A tryptophan on a strand of the target, a bacterial DUF4440 domain-containing protein, was the most distinctive residue of the site. It lay among aliphatic side chains, near a loop bearing an aspartate. The binder was a nanobody, numbered here sequentially along its chain.

Target sequence: MKVKVLSIKPLTEDVAIVLTASGAGKDATIRYEKLQTLMMIRRSDRWTCAAFQNTDMSPRAKSLYNSSQ

Starting nanobody: QVQLVESGGGLVQAGGSLRLSCAASRRILFLYSMAWFRQAPGKEREFVAKIRWSGGSTTYGDSVKGRFTISRDKGKNTVYLQMDSLKPEDTAVYYCAAEIILETGSFTFTAKYWGQGTQVTVSS

Predicted starting complex, target first:
């Protein structure tokens, strides 16, 4: 499984929202099919995930994302 | 994707100082740890120092503790290694690395990116 970080949005010094895409395949045949939203919290300079959602990409999102790579 | 470019290597006499730089291509390194590793001829790649980008906490390898200082400049997206009291055994190619780890218990992502390295040679 391959994961790609799409964005990191700091909300505070200790809280960030991370958007990722994940997919399956090897080498140049990776096909991204899911999006993850992670709420990351920092305590004692360590980042942990406080909330997580894993969602299937819509057919439109799959087409747009996989064709642009 | 993070591209890393090291600079600042060279030849220096034992007891001298040198400062390495590593410029990162990604504008936001929030959540990343930046690190220096080194590899001497015929030896395994060795951990030197690490800094967590957001909070600045640092970790050092035993052989360099007290002599080397890792730091970063967030405005320039650059990490530094200040090397003082250099010894001939510090001679190596020094590599910059960037690491991100995202874990949720059922989801794990790790990535590590390497620069191409810069040579440091310490003469006796």

All structures and outcomes below were computed, and remain predictions that no measurement has verified. Each variant was made from, and compared with, the best design up to that point, termed the parent.

The first replacement, L31G, removed a CDR1 leucine that lay against target I8, M40 and W47. Judged against the parent, it conferred diminished predicted binding. The variant could not be placed on the target with confidence. Glycine probably left this hydrophobic patch uncovered and may also have loosened the loop.

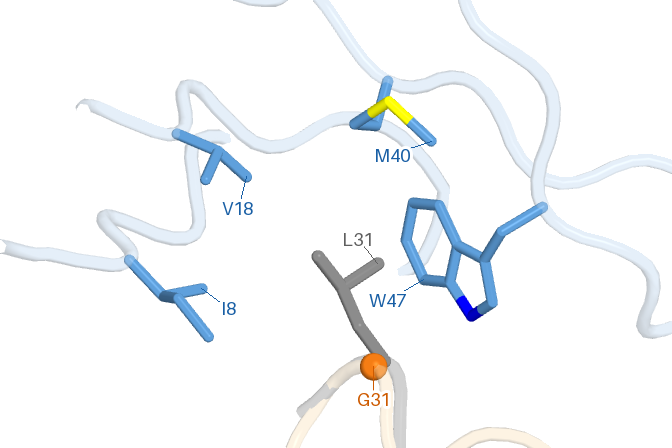
L31G laid onto the parent's pose, with the old side chain in gray, the new residue in orange and target I8, V18, M40 and W47 in blue. The close-ups each come from a single predicted structure, whose polar contacts are dashed; the text goes by what most predictions agree on, which may be fewer bonds.

I28T altered a CDR1 isoleucine that only grazed target I8. It was likely an improvement, and the variant became the parent. The threonine made no persistent contact, and binder S54 lost its hydrogen bond to target W47, so the contacts did not explain the gain. A small polar residue may simply have suited this peripheral position.

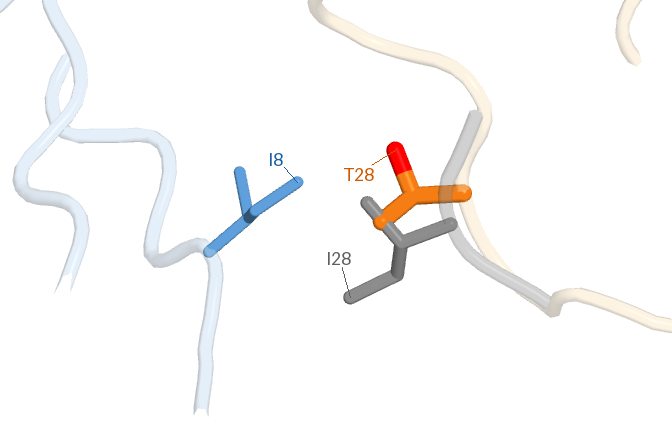
I28T beside target I8.

In CDR2, S54N exchanged a serine that rested on target R42 and W47. The variant's affinity was estimated to be lower than the parent's. The asparagine hydrogen-bonded to the backbone of target E13, and binder L102 gained contact with target L38. However, binder R52 and G55 lost their contacts with target D45, including a backbone hydrogen bond, suggesting that the longer side chain had shifted the loop.

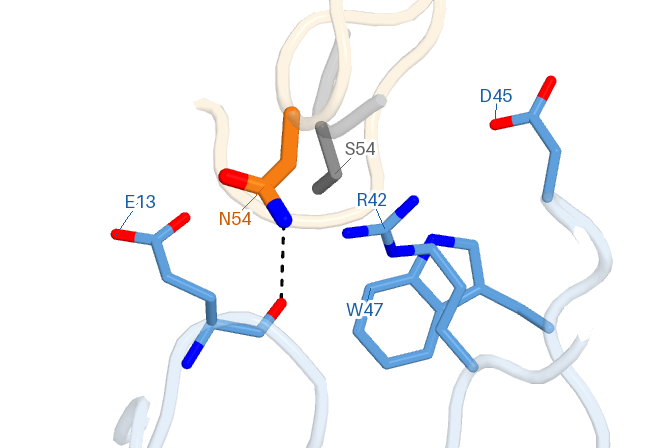
S54N with target E13, R42, D45 and W47.

S57Y replaced a CDR2 serine that sat against target D45 and hydrogen-bonded to both its side chain and its backbone. In this binder, the replacement was predicted to reduce binding. The tyrosine found no stable partner, and binder S54 came away from target R42 and W47. Serine holds its hydroxyl close to the main chain, a geometry that the long aromatic side chain presumably could not reproduce.

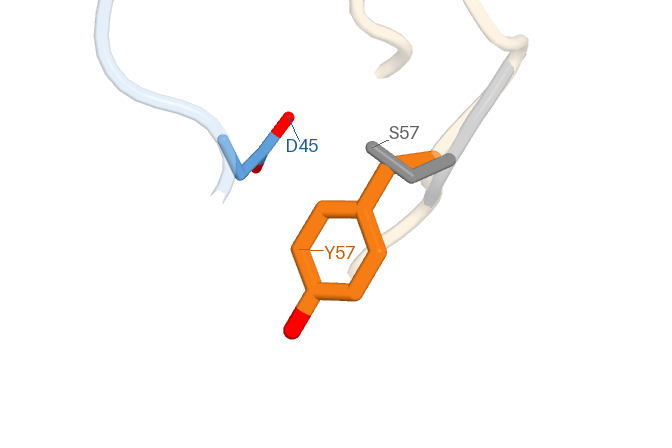
S57Y near target D45, with the parent laid onto the variant's pose.

F30M involved a CDR1 phenylalanine that contacted target P10, E13, A16 and W47 and formed a backbone hydrogen bond to W47. The variant showed improved binding in the model and was carried forward. Methionine reached the same residues without that hydrogen bond, while binder L102 gained contact with target L38. A flexible chain may have fitted this surface more easily than a rigid ring.

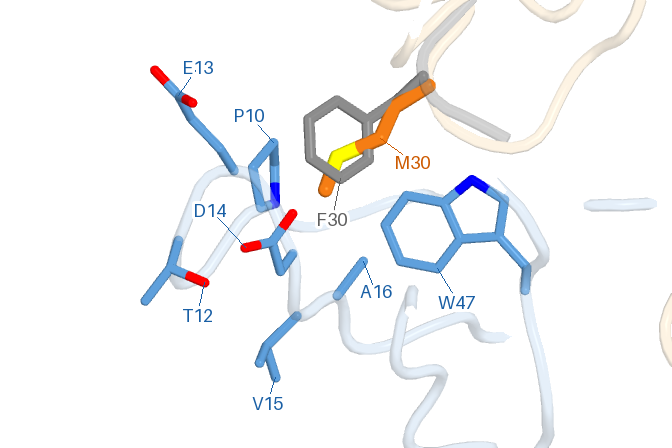
F30M with target P10, E13, A16, W47 and neighboring residues.

L31P returned to the CDR1 leucine, which now touched target I8, V18, M40 and W47. Relative to the parent, it conferred greatly diminished predicted binding. No reliable pose emerged. Proline lacks leucine's reach and constrains the backbone, and either property could have disrupted packing on this patch.

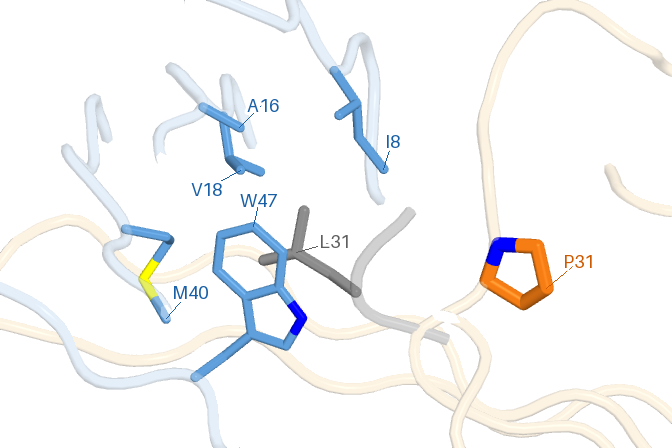
L31P laid onto the parent's pose, with target I8, A16, V18, M40 and W47.

The next variant combined L31F, at the same leucine, with A111S, at a CDR3 alanine that had no lasting target contact. The pair was likely a major setback. The phenylalanine kept the leucine's partners and added target A16, while the serine made no steady contact. Binder S54 regained its hydrogen bond to target W47, but binder M30 lost target E13. The ring may have crowded CDR1, although the effects of the two replacements could not be separated.

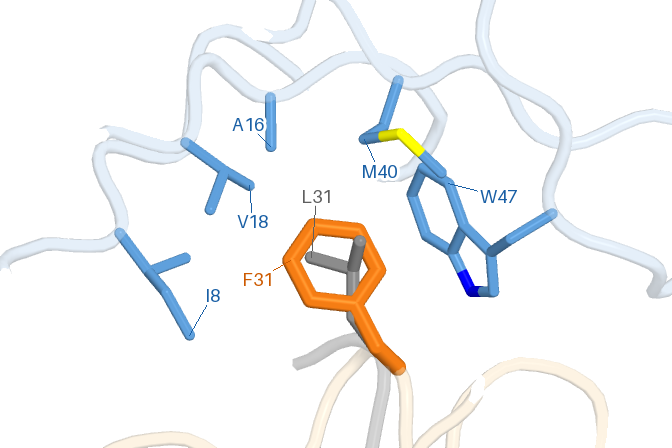
L31F among target I8, A16, V18, M40 and W47.

M30L and R52Y were introduced together. The methionine had covered target P10, E13, A16 and W47, and the CDR2 arginine had lain against target D45 and R46, close to the latter's like charge. Affinity was estimated to fall below that of the parent. The leucine contacted target I8, P10 and W47, with a backbone hydrogen bond to W47, but missed E13 and A16. The tyrosine only brushed target D45, and binder L102 and F107 lost target L38 and M1, respectively. Any relief of charge repulsion was apparently outweighed, though neither replacement could be singled out.

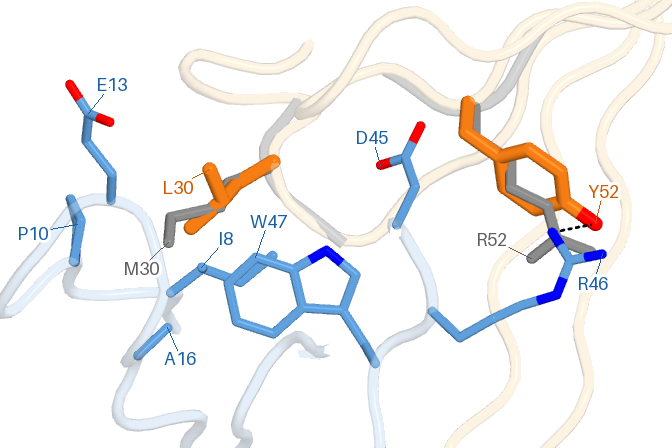
M30L and R52Y with target I8, P10, E13, A16, D45, R46 and W47.

A111Q lengthened the CDR3 alanine that had no regular partner on the target. In this binder, it did not appreciably alter predicted binding, and the parent was retained. The glutamine formed a hydrogen bond to the backbone of target V3, which may only have repaid the cost of ordering and desolvating a flexible polar side chain.

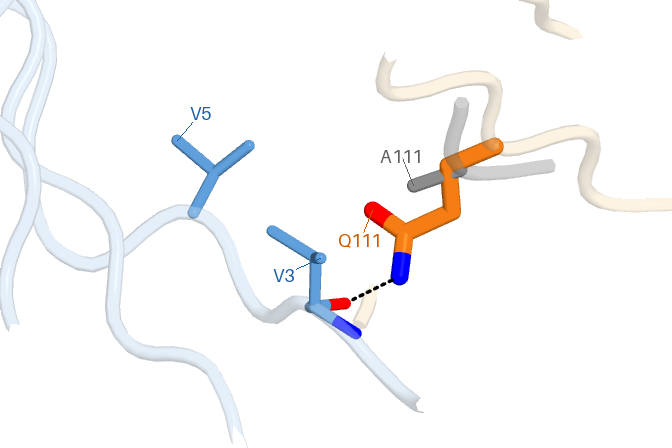
A111Q with target V3 and V5.

L31Y was paired with F109L. The CDR1 leucine had contacted target I8, V18, M40 and W47, and the CDR3 phenylalanine target M1, V3, Q36 and F52. The variant showed sharply reduced binding in the model. Its pose was too uncertain for contacts to be assigned. Tyrosine may have been too bulky and polar for the first patch, or leucine too small for the second, or both.

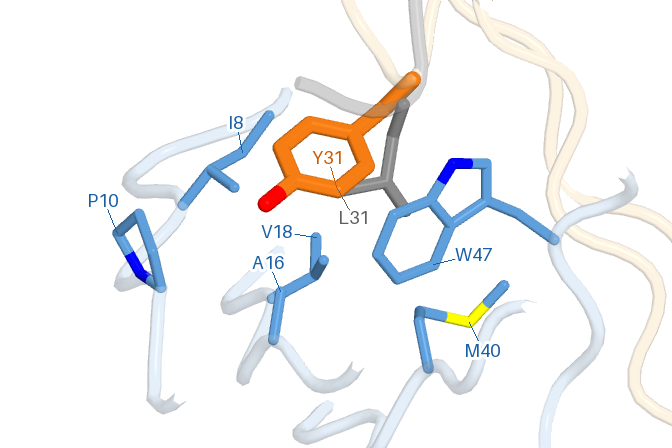
L31Y with target I8, P10, A16, V18, M40 and W47.

S106E placed an acidic side chain at a CDR3 serine that made no sustained contact with the target. Judged against the parent, it conferred essentially no change in predicted binding and was not kept. The glutamate just reached target F52, and binder F107 lost contact with target M1. The charge probably remained largely in solvent.

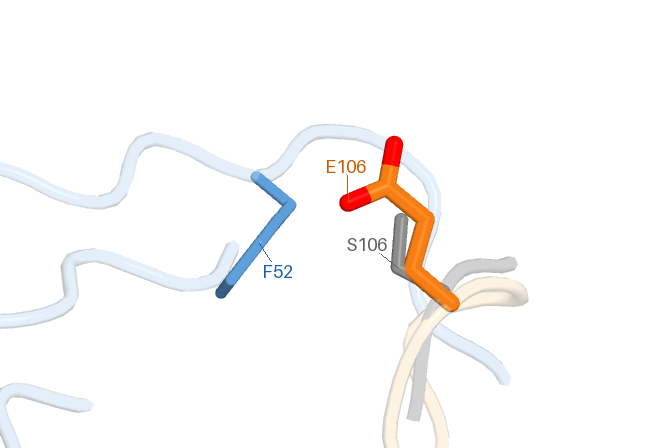
S106E near target F52.

S106E was then combined with F107M, which replaced the adjacent phenylalanine lying against target M1 and F52. This was likely an improvement, and both replacements entered the parent. The glutamate had no stable contact, the methionine retained target F52, and binder M30 gained target I8. Because S106E alone had been neutral, the gain probably came from F107M, by itself or in concert with the glutamate. Removing the bulky ring may have let the binder settle more comfortably.

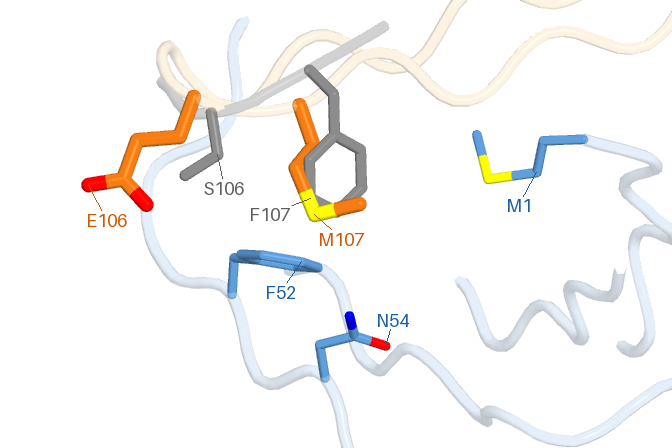
F107M and S106E with target M1, F52 and N54.

Y32R exchanged a CDR1 tyrosine that leaned on target I8. The variant's affinity was estimated to be far lower than the parent's. The model gave no dependable placement of the binder. A charged, flexible side chain was presumably a poor partner for isoleucine, and the ring may also have supported the shape of the loop.

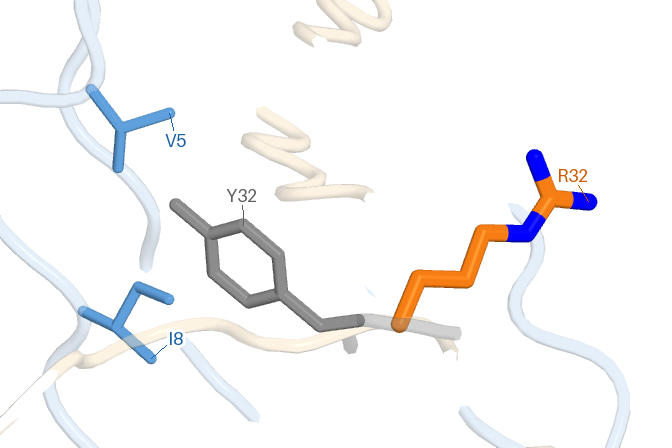
Y32R laid onto the parent's pose, with target V5 and I8.

M107T shortened the CDR3 methionine that contacted target F52. In this binder, it left predicted binding about the same, and methionine was retained. The threonine made only glancing contact with target M1 and no longer lay against F52. That packing therefore appeared dispensable at this position, consistent with the earlier gain having come from removal of the ring.

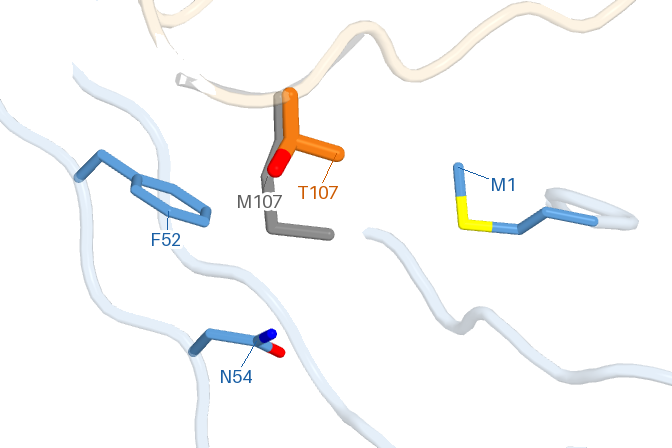
M107T with target M1, F52 and N54.

L31G was tested again in the current parent, where the leucine still covered target I8, V18, M40 and W47. The variant showed greatly reduced binding in the model. The nanobody adopted a different pose, in which the glycine had no consistent target contact. The replacements accumulated elsewhere evidently did not compensate for the leucine, which seemed to anchor the binding orientation.

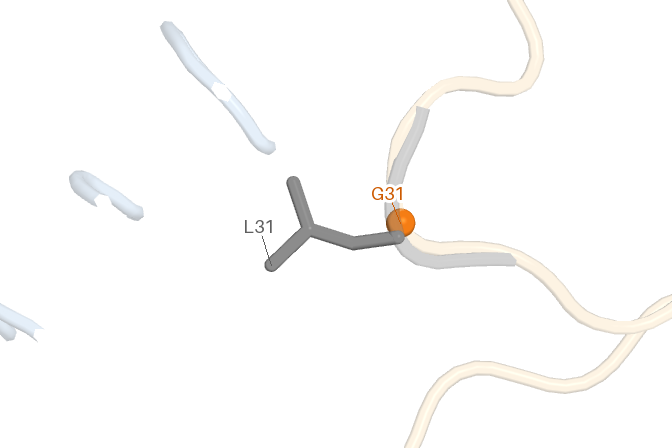
L31G, with the parent laid onto the variant's pose and no target residue near enough to be drawn.

T104R replaced a CDR3 threonine seated against target C49 and F52. Compared with the parent, it conferred diminished predicted binding. The arginine kept both partners, and binder R26 gained a hydrogen bond to the backbone of target V5, but binder M107 lost target F52. Since M107T had shed that contact without penalty, a likelier cause was the placement of a long, charged side chain on a nonpolar surface.

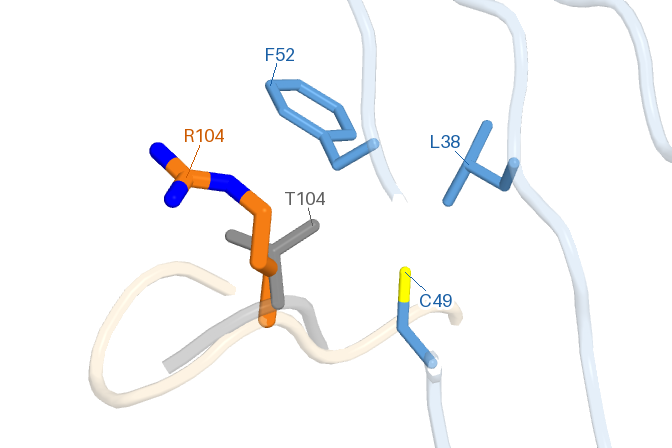
T104R with target L38, C49 and F52.

Y32M and T104I together altered the tyrosine on target I8 and the threonine on target C49 and F52. The combination was likely a severe setback. The methionine made no lasting contact, and the isoleucine touched target L38 and F52 but not C49. Binder M30 gained a backbone hydrogen bond to target W47 but lost I8, while binder M107 and F109 lost target F52 and M1, respectively. Weaker coverage of I8 was a plausible cause, in keeping with Y32R, but neither replacement was tested alone.

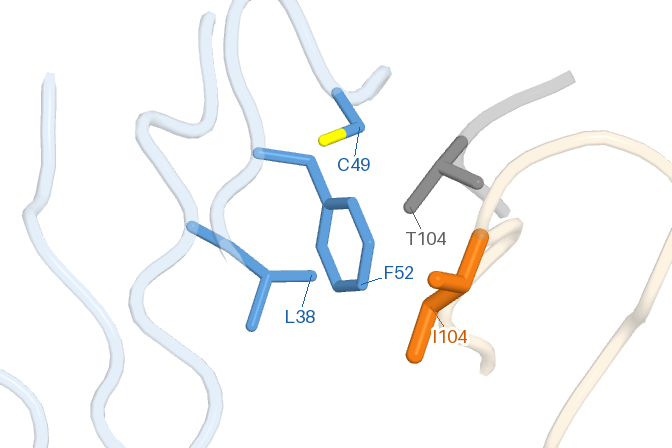
T104I with target L38, C49 and F52.

The best design overall carried I28T, F30M, S106E and F107M. It had a confidently modelled interface and was predicted to bind far better than the starting nanobody.

Final design: QVQLVESGGGLVQAGGSLRLSCAASRRTLMLYSMAWFRQAPGKEREFVAKIRWSGGSTTYGDSVKGRFTISRDKGKNTVYLQMDSLKPEDTAVYYCAAEIILETGEMTFTAKYWGQGTQVTVSS

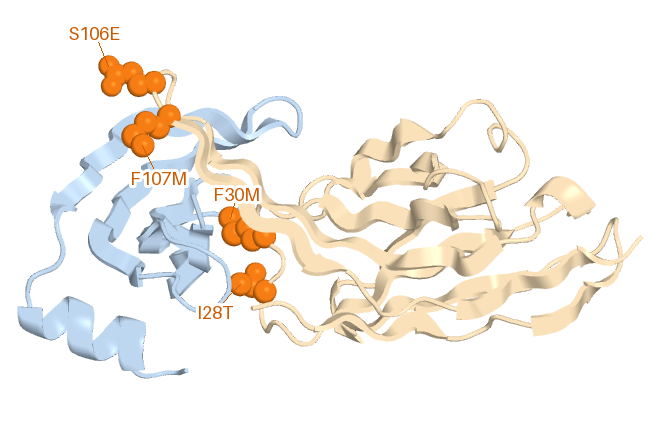
The final complex, with the target in pale blue, the binder in pale orange and the side chains that differ from the start as orange spheres.

Taken together, the predictions favored close, moderately sized hydrophobic coverage of target I8, V18, M40 and W47. Leucine at binder position 31 was central, since every variant with glycine, proline or an aromatic residue there fared worse, although the aromatics were tested only in pairs. Around it, the preferred residues were a flexible methionine at position 30, extending over target P10, E13 and A16, a tyrosine at 32, and a threonine at the peripheral position 28.

At the target's D45 loop, the predictions favored small serines at binder positions 54 and 57, which preserved CDR2's hydrogen bonds to the aspartate. Binder R52 remained despite its proximity to target R46. In CDR3, binder L102 covered target L38 and M40, T104 met target C49 and F52, and F109 spanned target M1, V3, Q36 and F52. Position 107 did better with methionine or threonine than with phenylalanine, while 106 and 111 tolerated longer polar side chains without evident benefit. The predictions argued against enlarging the CDR2 serines, placing arginine on the nonpolar surfaces, and giving up the leucine's fit for the sake of additional contacts.